The target is an HPt domain-containing protein from Tenacibaculum.

Target sequence: MKKLPDLSKFDEICDNDADFKNQMINILKKEFPNEQKLFYESFEAKKYKETAEIVHKLKHKVNLLNLEDGYLLASEFEKKLLNGSIELSDDFIDILTKIEQFLKKI

Starting antibody Fv, numbered sequentially along each chain: VH: EVQLVQSGAEVKKPGESLKISCKGSGYTFTEFWIGWVRQMPGKGLEWMGIIYPEDSVIRYSPSFQGQVTISADKSITTAYLQWSSLKASDTAMYYCARSDGAGAFDYWGQGTLVTVSS VL: DIVMTQTPLSSPVTLGQPASISCRSSQSLQDGKGFVILSWLQQRPGQPPRLLIYDNTYRASGVPDRFSGSGAGTDFTLKISRVEAEDVGVYYCMQDQKYPYTFGGGTKVEIK

A model of the two together, with the target as the first chain:
Amino acid sequence: MKKLPDLSKFDEICDNDADFKNQMINILKKEFPNEQKLFYESFEAKKYKETAEIVHKLKHKVNLLNLEDGYLLASEFEKKLLNGSIELSDDFIDILTKIEQFLKKI
Amino acid sequence: EVQLVQSGAEVKKPGESLKISCKGSGYTFTEFWIGWVRQMPGKGLEWMGIIYPEDSVIRYSPSFQGQVTISADKSITTAYLQWSSLKASDTAMYYCARSDGAGAFDYWGQGTLVTVSS
Amino acid sequence: DIVMTQTPLSSPVTLGQPASISCRSSQSLQDGKGFVILSWLQQRPGQPPRLLIYDNTYRASGVPDRFSGSGAGTDFTLKISRVEAEDVGVYYCMQDQKYPYTFGGGTKVEIK
């Protein structure tokens, strides 16, 4: 059973500051599509060191959206990319798709 | 090569204003946060606050809220730390450091020594 | 605010021997099932801090494998398996899991 993204961590961080929460959400909505695009471009070009750098940035967005199992998977995938392995790539791509779908709804 | 290059040492008197800088290079400046860290002489590290230069979203440590101003000019890939009226207790080393927003500070500037004395 | 408490304050160590640095947080740094956002920094004499370990257990680029991070809940450890002369300095833990970010007080490692 895979968890879906949610905004509960934003609520925790931004408890009495709705403006800051909105600023953080807007940053996420701007950055995620570009980082997702850069991931696919570098991954398809087999530039795994560059891919790992992008995965590093994406995994913190995974955590911010309260996907703890997804964060752990992204961390392991980052390490595998640095060693030239693409193991876990399909699982990571599934996480990115869930995030994309979530961000379109909010 | 990722670098954060800070402005040079400053000797100031109480009540004077000061703005120190941190110039990032070797990476896309607007994709990372810049944090500021104080180290008083002989003491540990204190987190002062952090800025996302693309949108100028800023978060201050409660201890520094209202005491300093953090800003950035993304057109010259530079972050700033600013005092309107320095105190002798502001004498410290000030570091800037890069973060991806939820991760650790992976690159650090060389530091700017600020000395405030009569 | 999460208070980070480091022990010992000073750790004199014979060259080639291990060192172990403890960091305790005033509240759990585990986010759900074991995810921990904790960093270890090294500050050599006269130098800026340097990232050693991120996310509790991951070595930063260029950091020798004699450095390792571990821990869970409120108790975290940095280990140096065989101390070398260049390891002299002050080591800090830092939590960046919750605002405001906070540092431990530092542990000085020195050669005896």
């Amino acid at each position: 059973m895979k968890k879906l993204p949610d905004l509960s961590k934003f609520d925790e961080i931004c408890d009495n500051d709705a403006d800051f929460k909105n600023q953080m959400i807007n940053i996420l909505k701007k950055e995620f599509p570009n980082e997702q695009k850069l991931f696919y471009e570098s991954f398809e070009a087999k530039k795994y060191k560059e891919t790992a750098e992008i995965v590093h940035k994406l995994k913190h967005k995974v955590n911010l959206l309260n996907l703890e199992d997804g964060y752990l998977l992204a961390s392991e995938f980052e390490k595998k990319l640095l060693n030239g392995s693409i193991e876990l790539s399909d699982d990571f791509i599934d996480i990115l798709t869930k995030i994309e779908q979530f961000l379109k709804k909010i | 090569e990722v670098q954060l290059v800070q402005s040079g040492a400053e000797v100031k008197k109480p009540g004077e204003s000061l703005k120190i800088s941190c110039k990032g290079s070797g990476y896309t400046f607007t994709e990372f946060w810049i944090g500021w860290v104080r180290q008083m002489p002989g003491k540990g590290l204190e987190w002062m606050g952090i800025i996302y230069p693309e949108d100028s979203v800023i978060r201050y440590s409660p201890s520094f809220q209202g005491q300093v101003t953090i800003s950035a000019d993304k057109s010259i890939t530079t972050a700033y730390l600013q005092w309107s009226s320095l105190k002798a207790s502001d004498t410290a080393m000030y570091y800037c450091a890069r973060s991806d927003g939820a991760g650790a500070f992976d690159y650090w500037g060389q530091g700017t020594l600020v000395t405030v004395s009569s | 605010d999460i208070v980070m408490t480091q022990t010992p304050l000073s750790s004199p160590v014979t060259l080639g021997q291990p060192a172990s640095i403890s960091c305790r947080s005033s509240q759990s740094l585990q986010d759900g099932k074991g995810f921990v956002i904790l960093s270890w920094l090294q500050q050599r004499p006269g130098q800026p801090p340097r990232l050693l370990i991120y996310d509790n257990t991951y070595r930063a680029s260029g950091v020798p494998d004699r450095f390792s991070g571990s821990g869970a809940g409120t108790d975290f450890t940095l280990k140096i398996s065989r101390v070398e002369a260049e390891d002299v300095g002050v080591y800090y833990c830092m939590q960046d899991q919750k605002y405001p970010y906070t540092f431990g007080g530092g542990t000085k490692v020195e050669i005896k």

Every binding outcome here, like every structure, comes from prediction rather than measurement.

## Design 1: Heavy-chain Tyr52Asn and Gly103Asn

Heavy-chain Tyr52, in CDR-H2, rests against target Ile27 and Glu31 and hydrogen-bonds to the glutamate, while Gly103, in CDR-H3, has no stable contact. With asparagine at both positions, the design scores below the starting sequence. It cannot be placed reliably on the target, perhaps because asparagine lacks the ring's reach and packing surface.

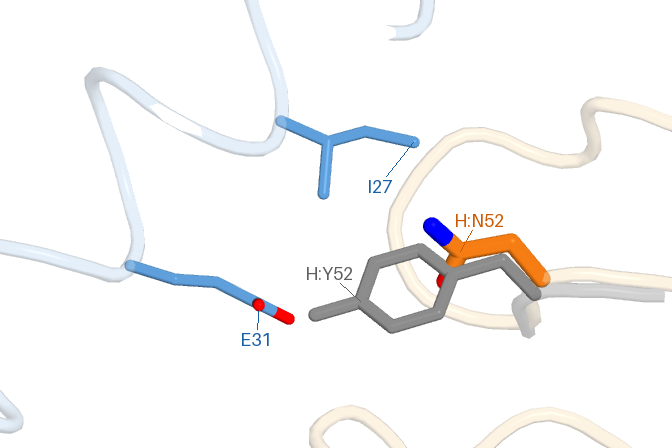
Heavy-chain Tyr52Asn, overlaid on the earlier pose, with the old side chain gray, the new one orange, and target Ile27 and Glu31 blue. These views use one predicted model apiece and draw its polar contacts as dashes; the discussion ignores those that don't recur across predictions.

## Design 2: Heavy-chain Tyr52Phe, light-chain Asp55Ser

Tyr52 now changes alongside light-chain Asp55, a CDR-L2 residue that salt-bridges to target Lys59 and hydrogen-bonds to target Tyr71. The modelled interaction gets weaker, and no dependable pose emerges. Phenylalanine preserves the ring, so the missing hydroxyl, the missing light-chain charge or both may be responsible.

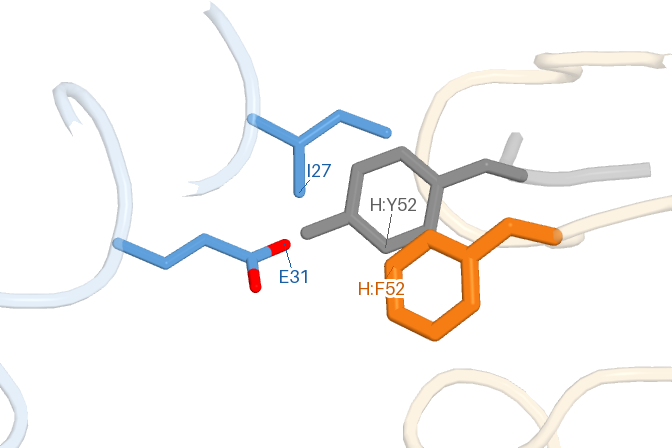
Heavy-chain Tyr52Phe beside target Ile27 and Glu31.

## Design 3: Heavy-chain Tyr52Glu, light-chain Asp55Gly

The same two contact residues become glutamate and glycine. This pair underperforms in silico, leaving the binding geometry uncertain. Glutamate could repel target Glu31, and glycine offers target Lys59 no charged partner.

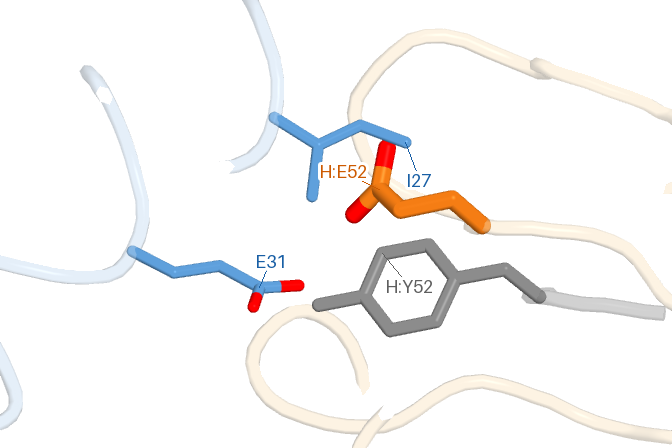
Heavy-chain Tyr52Glu beside target Ile27 and Glu31.

## Design 4: Heavy-chain Tyr52Phe and Arg59Met

Tyr52 loses its hydroxyl, and Arg59, which lies against target Phe20 from CDR-H2, loses its charge. The mutations are predicted to diminish binding. Either polar group may matter, but there is no trustworthy pose to inspect.

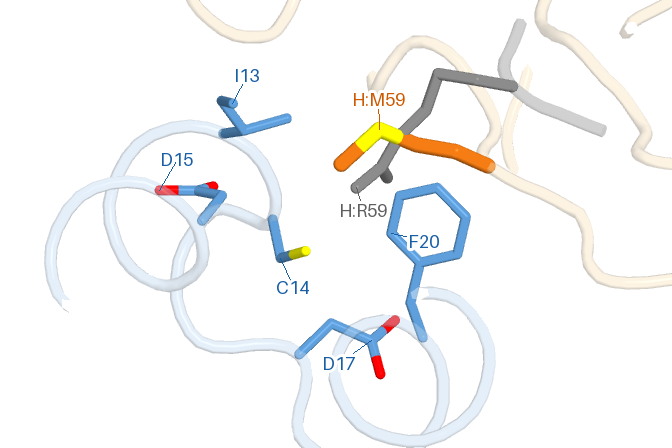
Heavy-chain Arg59Met with target Asp15, Asp17 and Phe20.

## Design 5: Heavy-chain Tyr52Met, light-chain Gly32Tyr

Methionine replaces the Tyr52 ring, while tyrosine replaces CDR-L1 Gly32, which grazes target Glu68. The result is inferior by the score, again without a settled pose. All these designs remove Tyr52, suggesting that it matters, although none changes it alone.

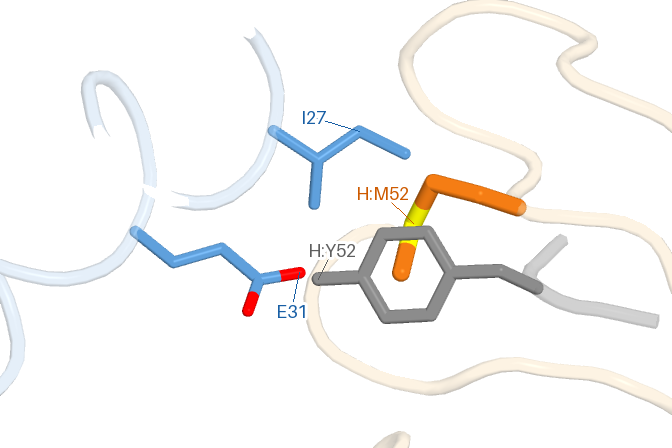
Heavy-chain Tyr52Met beside target Ile27 and Glu31.

## Design 6: Light-chain Phe35Pro

In CDR-L1, Phe35 sits against target Asn63 and Tyr71. With proline there, the modelled interaction gets stronger, and this design becomes the parent sequence for further mutations. Pro35 keeps both contacts and adds target His60. Its compact, rigid ring may fit the helical surface better, even though light-chain Asp31 now approaches the like-charged target Glu12.

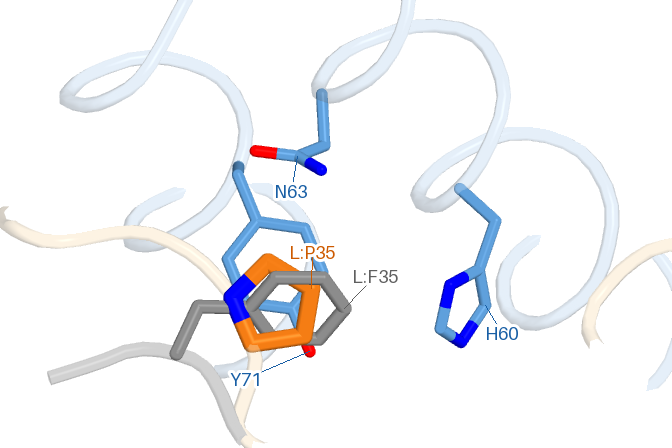
Light-chain Phe35Pro with target His60, Asn63 and Tyr71, the old binder overlaid on the new pose.

## Design 7: Light-chain Ile37Lys and Gln97Arg

Ile37, in CDR-L1, touches target His60, whereas Gln97, in CDR-L3, has no regular partner. The double mutant outperforms the parent sequence in silico and replaces it. Lys37 hydrogen-bonds to His60, and Arg97 forms a salt bridge with target Glu12. Either new polar contact could account for the gain.

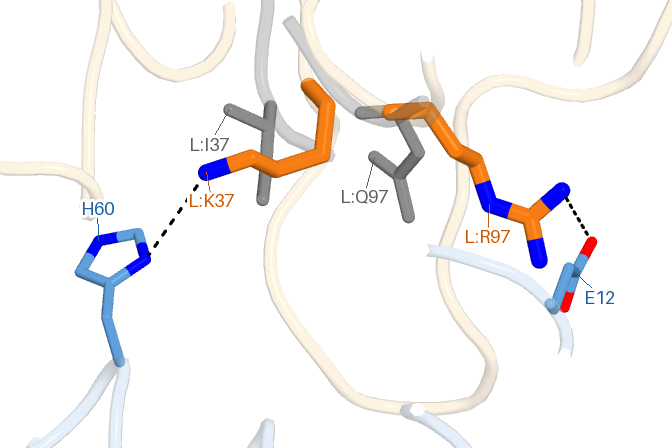
Light-chain Ile37Lys and Gln97Arg with target Glu12 and His60.

## Design 8: Light-chain Gly32Asn and Tyr99Thr

Gly32 brushes target Glu68, and CDR-L3 Tyr99 leans on target Phe20. Replacing both scores about level with the parent sequence, which is retained. Asn32 still brushes Glu68, while Thr99 only skims target Ile13. Elsewhere, new hydrogen bonds to target His56, Lys57 and Glu68 may offset lost packing and lost salt bridges to target Lys9 and Asp69.

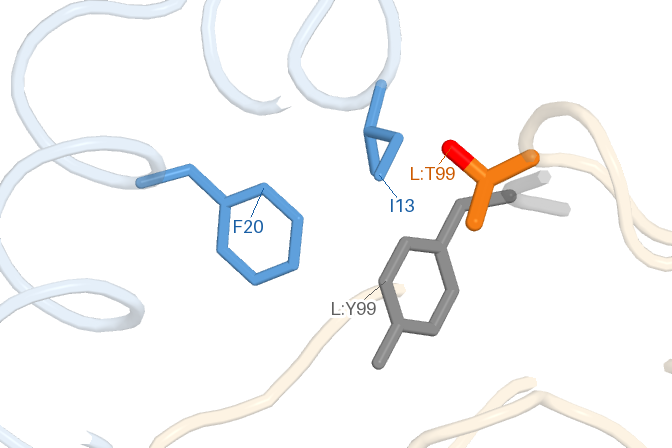
Light-chain Tyr99Thr with target Ile13 and Phe20.

## Design 9: Heavy-chain Asp55Glu and Asp100Glu

Two acids each grow by one carbon: CDR-H2 Asp55, paired with target Lys30, and CDR-H3 Asp100, resting on target Lys57. The design scores below the parent sequence. Both glutamates form salt bridges with those lysines, but target His60 loses its packing with heavy-chain Ala102 and its hydrogen bond with light-chain Lys37. The longer side chains may satisfy their partners at the expense of the surrounding fit.

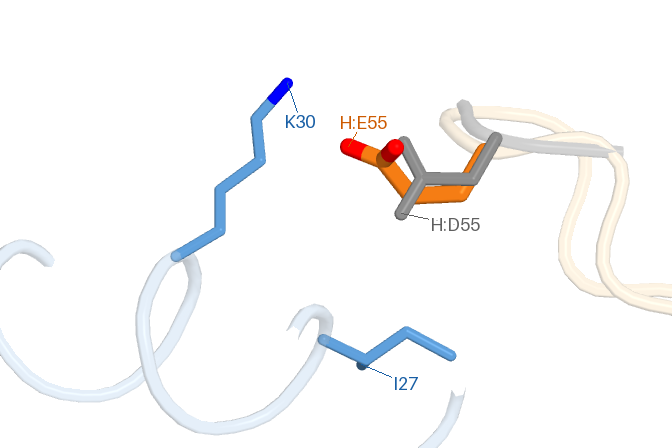
Heavy-chain Asp55Glu with target Ile27 and Lys30.

## Design 10: Heavy-chain Glu31His, light-chain Arg97Ala

Heavy-chain Glu31, in CDR-H1, hydrogen-bonds to target Asn34, and light-chain Arg97 pairs with target Glu12. Together the mutations are predicted to boost binding, and both are carried forward. His31 lies against Asn34, while Ala97 makes no lasting contact. Light-chain Lys98 also loses its bridge to Glu12, and light-chain Lys33 its backbone hydrogen bond to target Glu68. The contacts do not explain this gain.

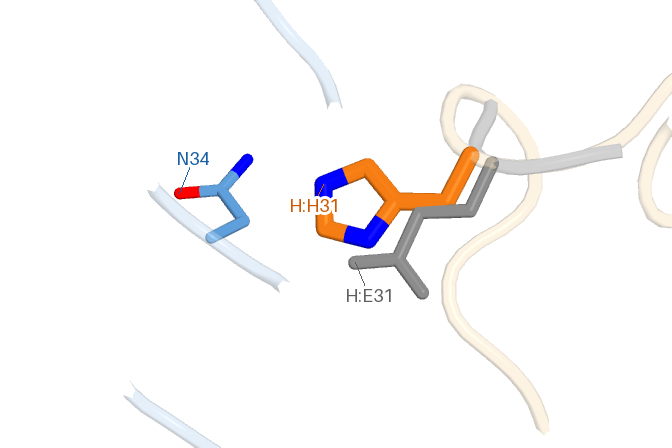
Heavy-chain Glu31His beside target Asn34.

## Design 11: Heavy-chain Gly103Ile

Gly103, still without a stable target contact, receives a branched hydrophobic side chain. The design is superior by the score and becomes the parent sequence. Ile103 only just reaches target His56, so the benefit may come from restricting CDR-H3 flexibility more than from direct packing.

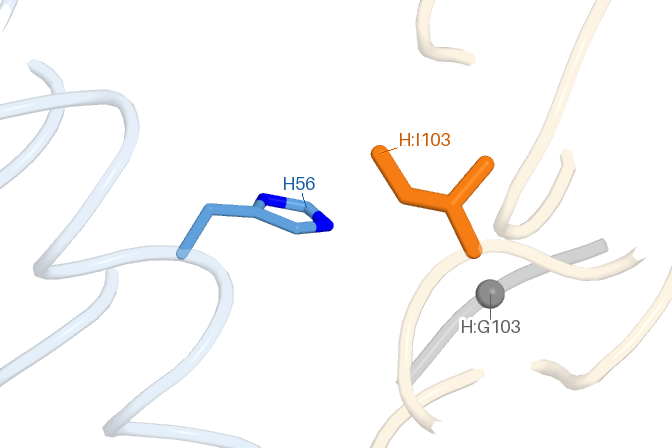
Heavy-chain Gly103Ile beside target His56.

## Design 12: Heavy-chain Asp106Ala, light-chain Asp31Glu

CDR-H3 Asp106 has no consistent target partner. CDR-L1 Asp31 salt-bridges to target Lys9 but sits near the target's acidic Glu12 and Glu68. Mutating both leaves predicted binding essentially unchanged, and neither mutation is kept. Ala106 stays out of contact, light-chain Glu31 touches Lys9 without the bridge, and heavy-chain Ile103 settles against target His56, possibly compensating.

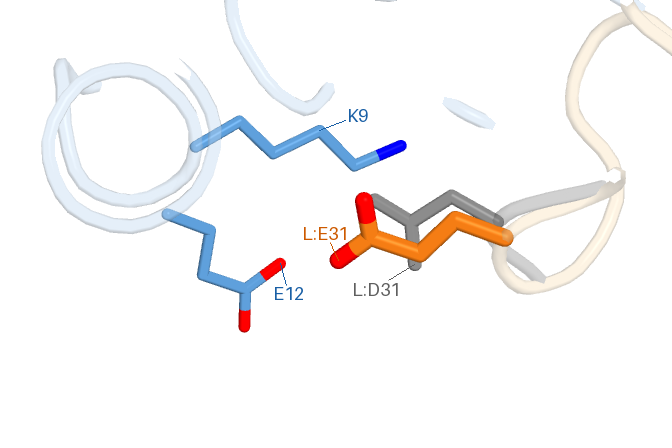
Light-chain Asp31Glu with target Lys9 and Glu12.

## Design 13: Heavy-chain Asp100Arg, light-chain Lys98Phe

In the current parent sequence, Asp100 both touches and salt-bridges to target Lys57, while CDR-L3 Lys98 has no steady partner. The modelled interaction gets much weaker with these mutations, and no reliable pose remains. Repulsion between arginine and Lys57 is a plausible cause, though the phenylalanine may contribute.

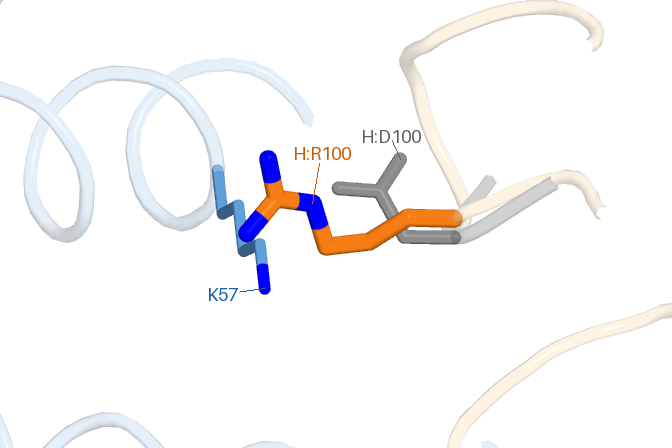
Heavy-chain Asp100Arg, overlaid on the earlier pose, beside target Lys57.

## Design 14: Heavy-chain His31Asp

His31 now makes only glancing contact with target Glu31 and Asn34. Aspartate scores about the same, so histidine stays. The new residue merely grazes target Glu31 and Lys57, suggesting a tolerant position at the edge of the interface.

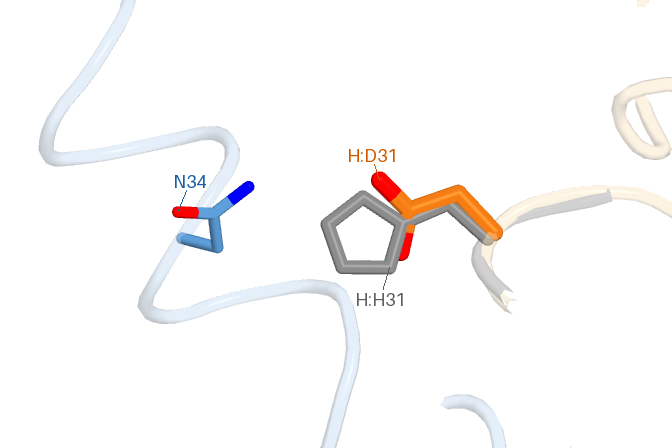
Heavy-chain His31Asp beside target Asn34.

## Design 15: Heavy-chain Val57Gln

Val57, in CDR-H2, nestles against target Phe20, Gln23 and Ile27. This single mutation scores far below the parent sequence. Glutamine gains a hydrogen bond to Gln23 but loses Ile27, and neighbouring heavy-chain residues lose their packing with target Glu31 and salt bridges to target Lys30 and Asp15. A compact nonpolar side chain here probably helps seat the whole loop.

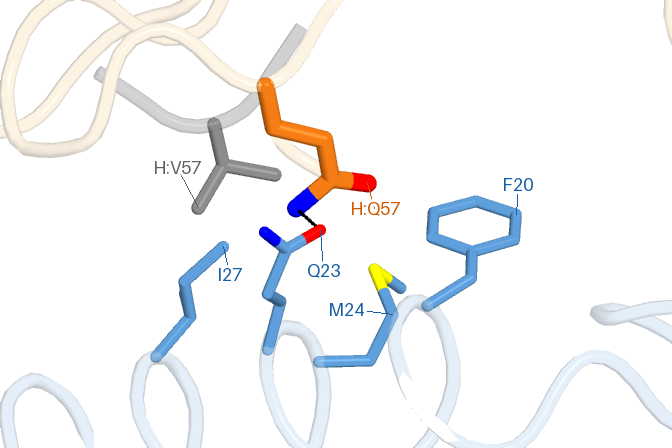
Heavy-chain Val57Gln with target Phe20, Gln23, Met24 and Ile27.

## Design 16: Heavy-chain Tyr52Phe, light-chain Asp31Trp

Tyr52 hydrogen-bonds to target Glu31, and light-chain Asp31 pairs with target Lys9. Replacing both underperforms in silico. Phe52 keeps only target Ile27, while Trp31 rests on target Ile13. The lost polar contacts apparently outweigh that packing and a new hydrogen bond between heavy-chain His31 and target Asn34.

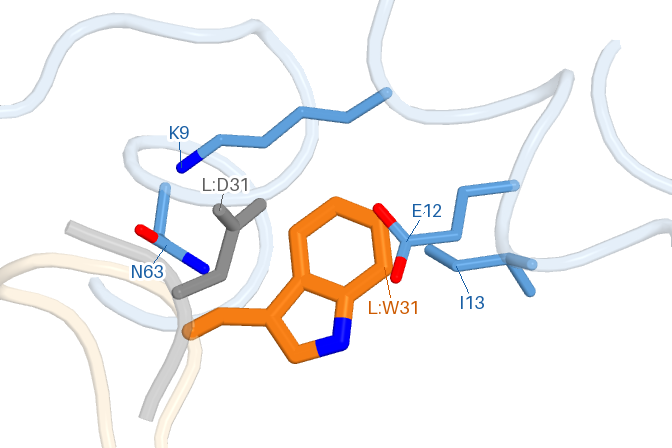
Light-chain Asp31Trp with target Lys9, Glu12, Ile13 and Asn63.

## Design 17: Light-chain Gly34Val and Pro35Gly

In CDR-L1, Gly34 lightly touches target Asn63 and Tyr71, while Pro35 sits against both and target His60. The pair of mutations is predicted to diminish binding sharply. Val34 gains packing with target Asn63, Glu68 and Tyr71, but Gly35 has no stable contact, and light-chain Lys37 loses its hydrogen bond to His60. Removing proline may loosen the loop, or valine may displace it.

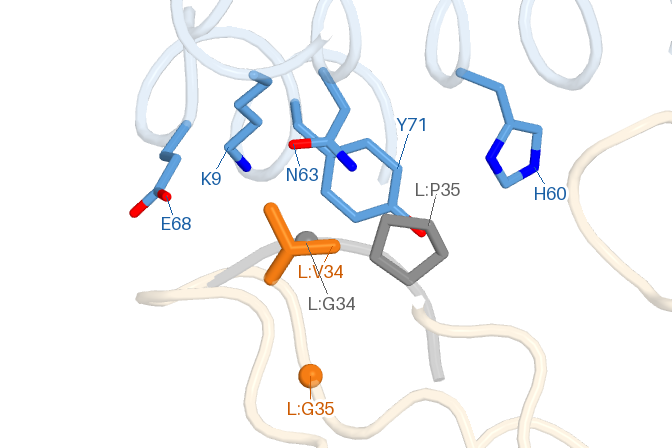
Light-chain Gly34Val and Pro35Gly with target His60, Asn63, Glu68 and Tyr71.

## What the predictions favor

Design 11 ranks best and scores far above the start. It carries heavy-chain Glu31His and Gly103Ile, with light-chain Phe35Pro, Ile37Lys and Gln97Ala.

Final sequence: VH: EVQLVQSGAEVKKPGESLKISCKGSGYTFTHFWIGWVRQMPGKGLEWMGIIYPEDSVIRYSPSFQGQVTISADKSITTAYLQWSSLKASDTAMYYCARSDGAIAFDYWGQGTLVTVSS VL: DIVMTQTPLSSPVTLGQPASISCRSSQSLQDGKGPVKLSWLQQRPGQPPRLLIYDNTYRASGVPDRFSGSGAGTDFTLKISRVEAEDVGVYYCMQDAKYPYTFGGGTKVEIK

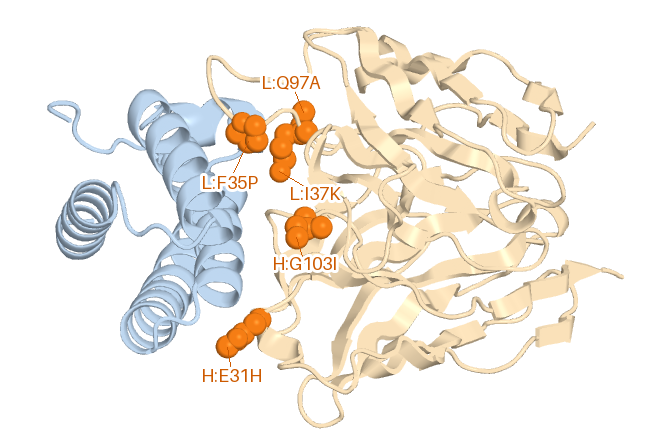
The final complex, with the target pale blue, the binder pale orange and side chains that differ from the start as orange spheres.

On the heavy chain, the predictions favor covering target Phe20, Met24 and Ile27 with aromatic Trp33 and Tyr52 and compact, nonpolar Val57, with the tyrosine also hydrogen-bonding to target Glu31. Complementary charges surround this patch: heavy-chain Glu54 and Asp55 meet target Lys30, heavy-chain Arg59 meets target Asp15 and Asp17, and heavy-chain Asp100 meets target Lys57. Isoleucine is preferred to glycine at heavy-chain 103.

On the light chain, they favor Pro35 against target His60, Asn63 and Tyr71. Light-chain Lys37 and Asp55 supply hydrogen bonds to that histidine, while light-chain Asp31 and Lys33 pair with target Lys9 and Asp69.

The clearest change to avoid is glutamine at heavy-chain 57. Paired mutations also argue against replacing heavy-chain Tyr52, reversing the charge at heavy-chain 100, lengthening the acids at heavy-chain 55 and 100 together, or shifting bulk from light-chain 35 to 34. In these models, a new local contact seldom makes up for disturbing the fit around it.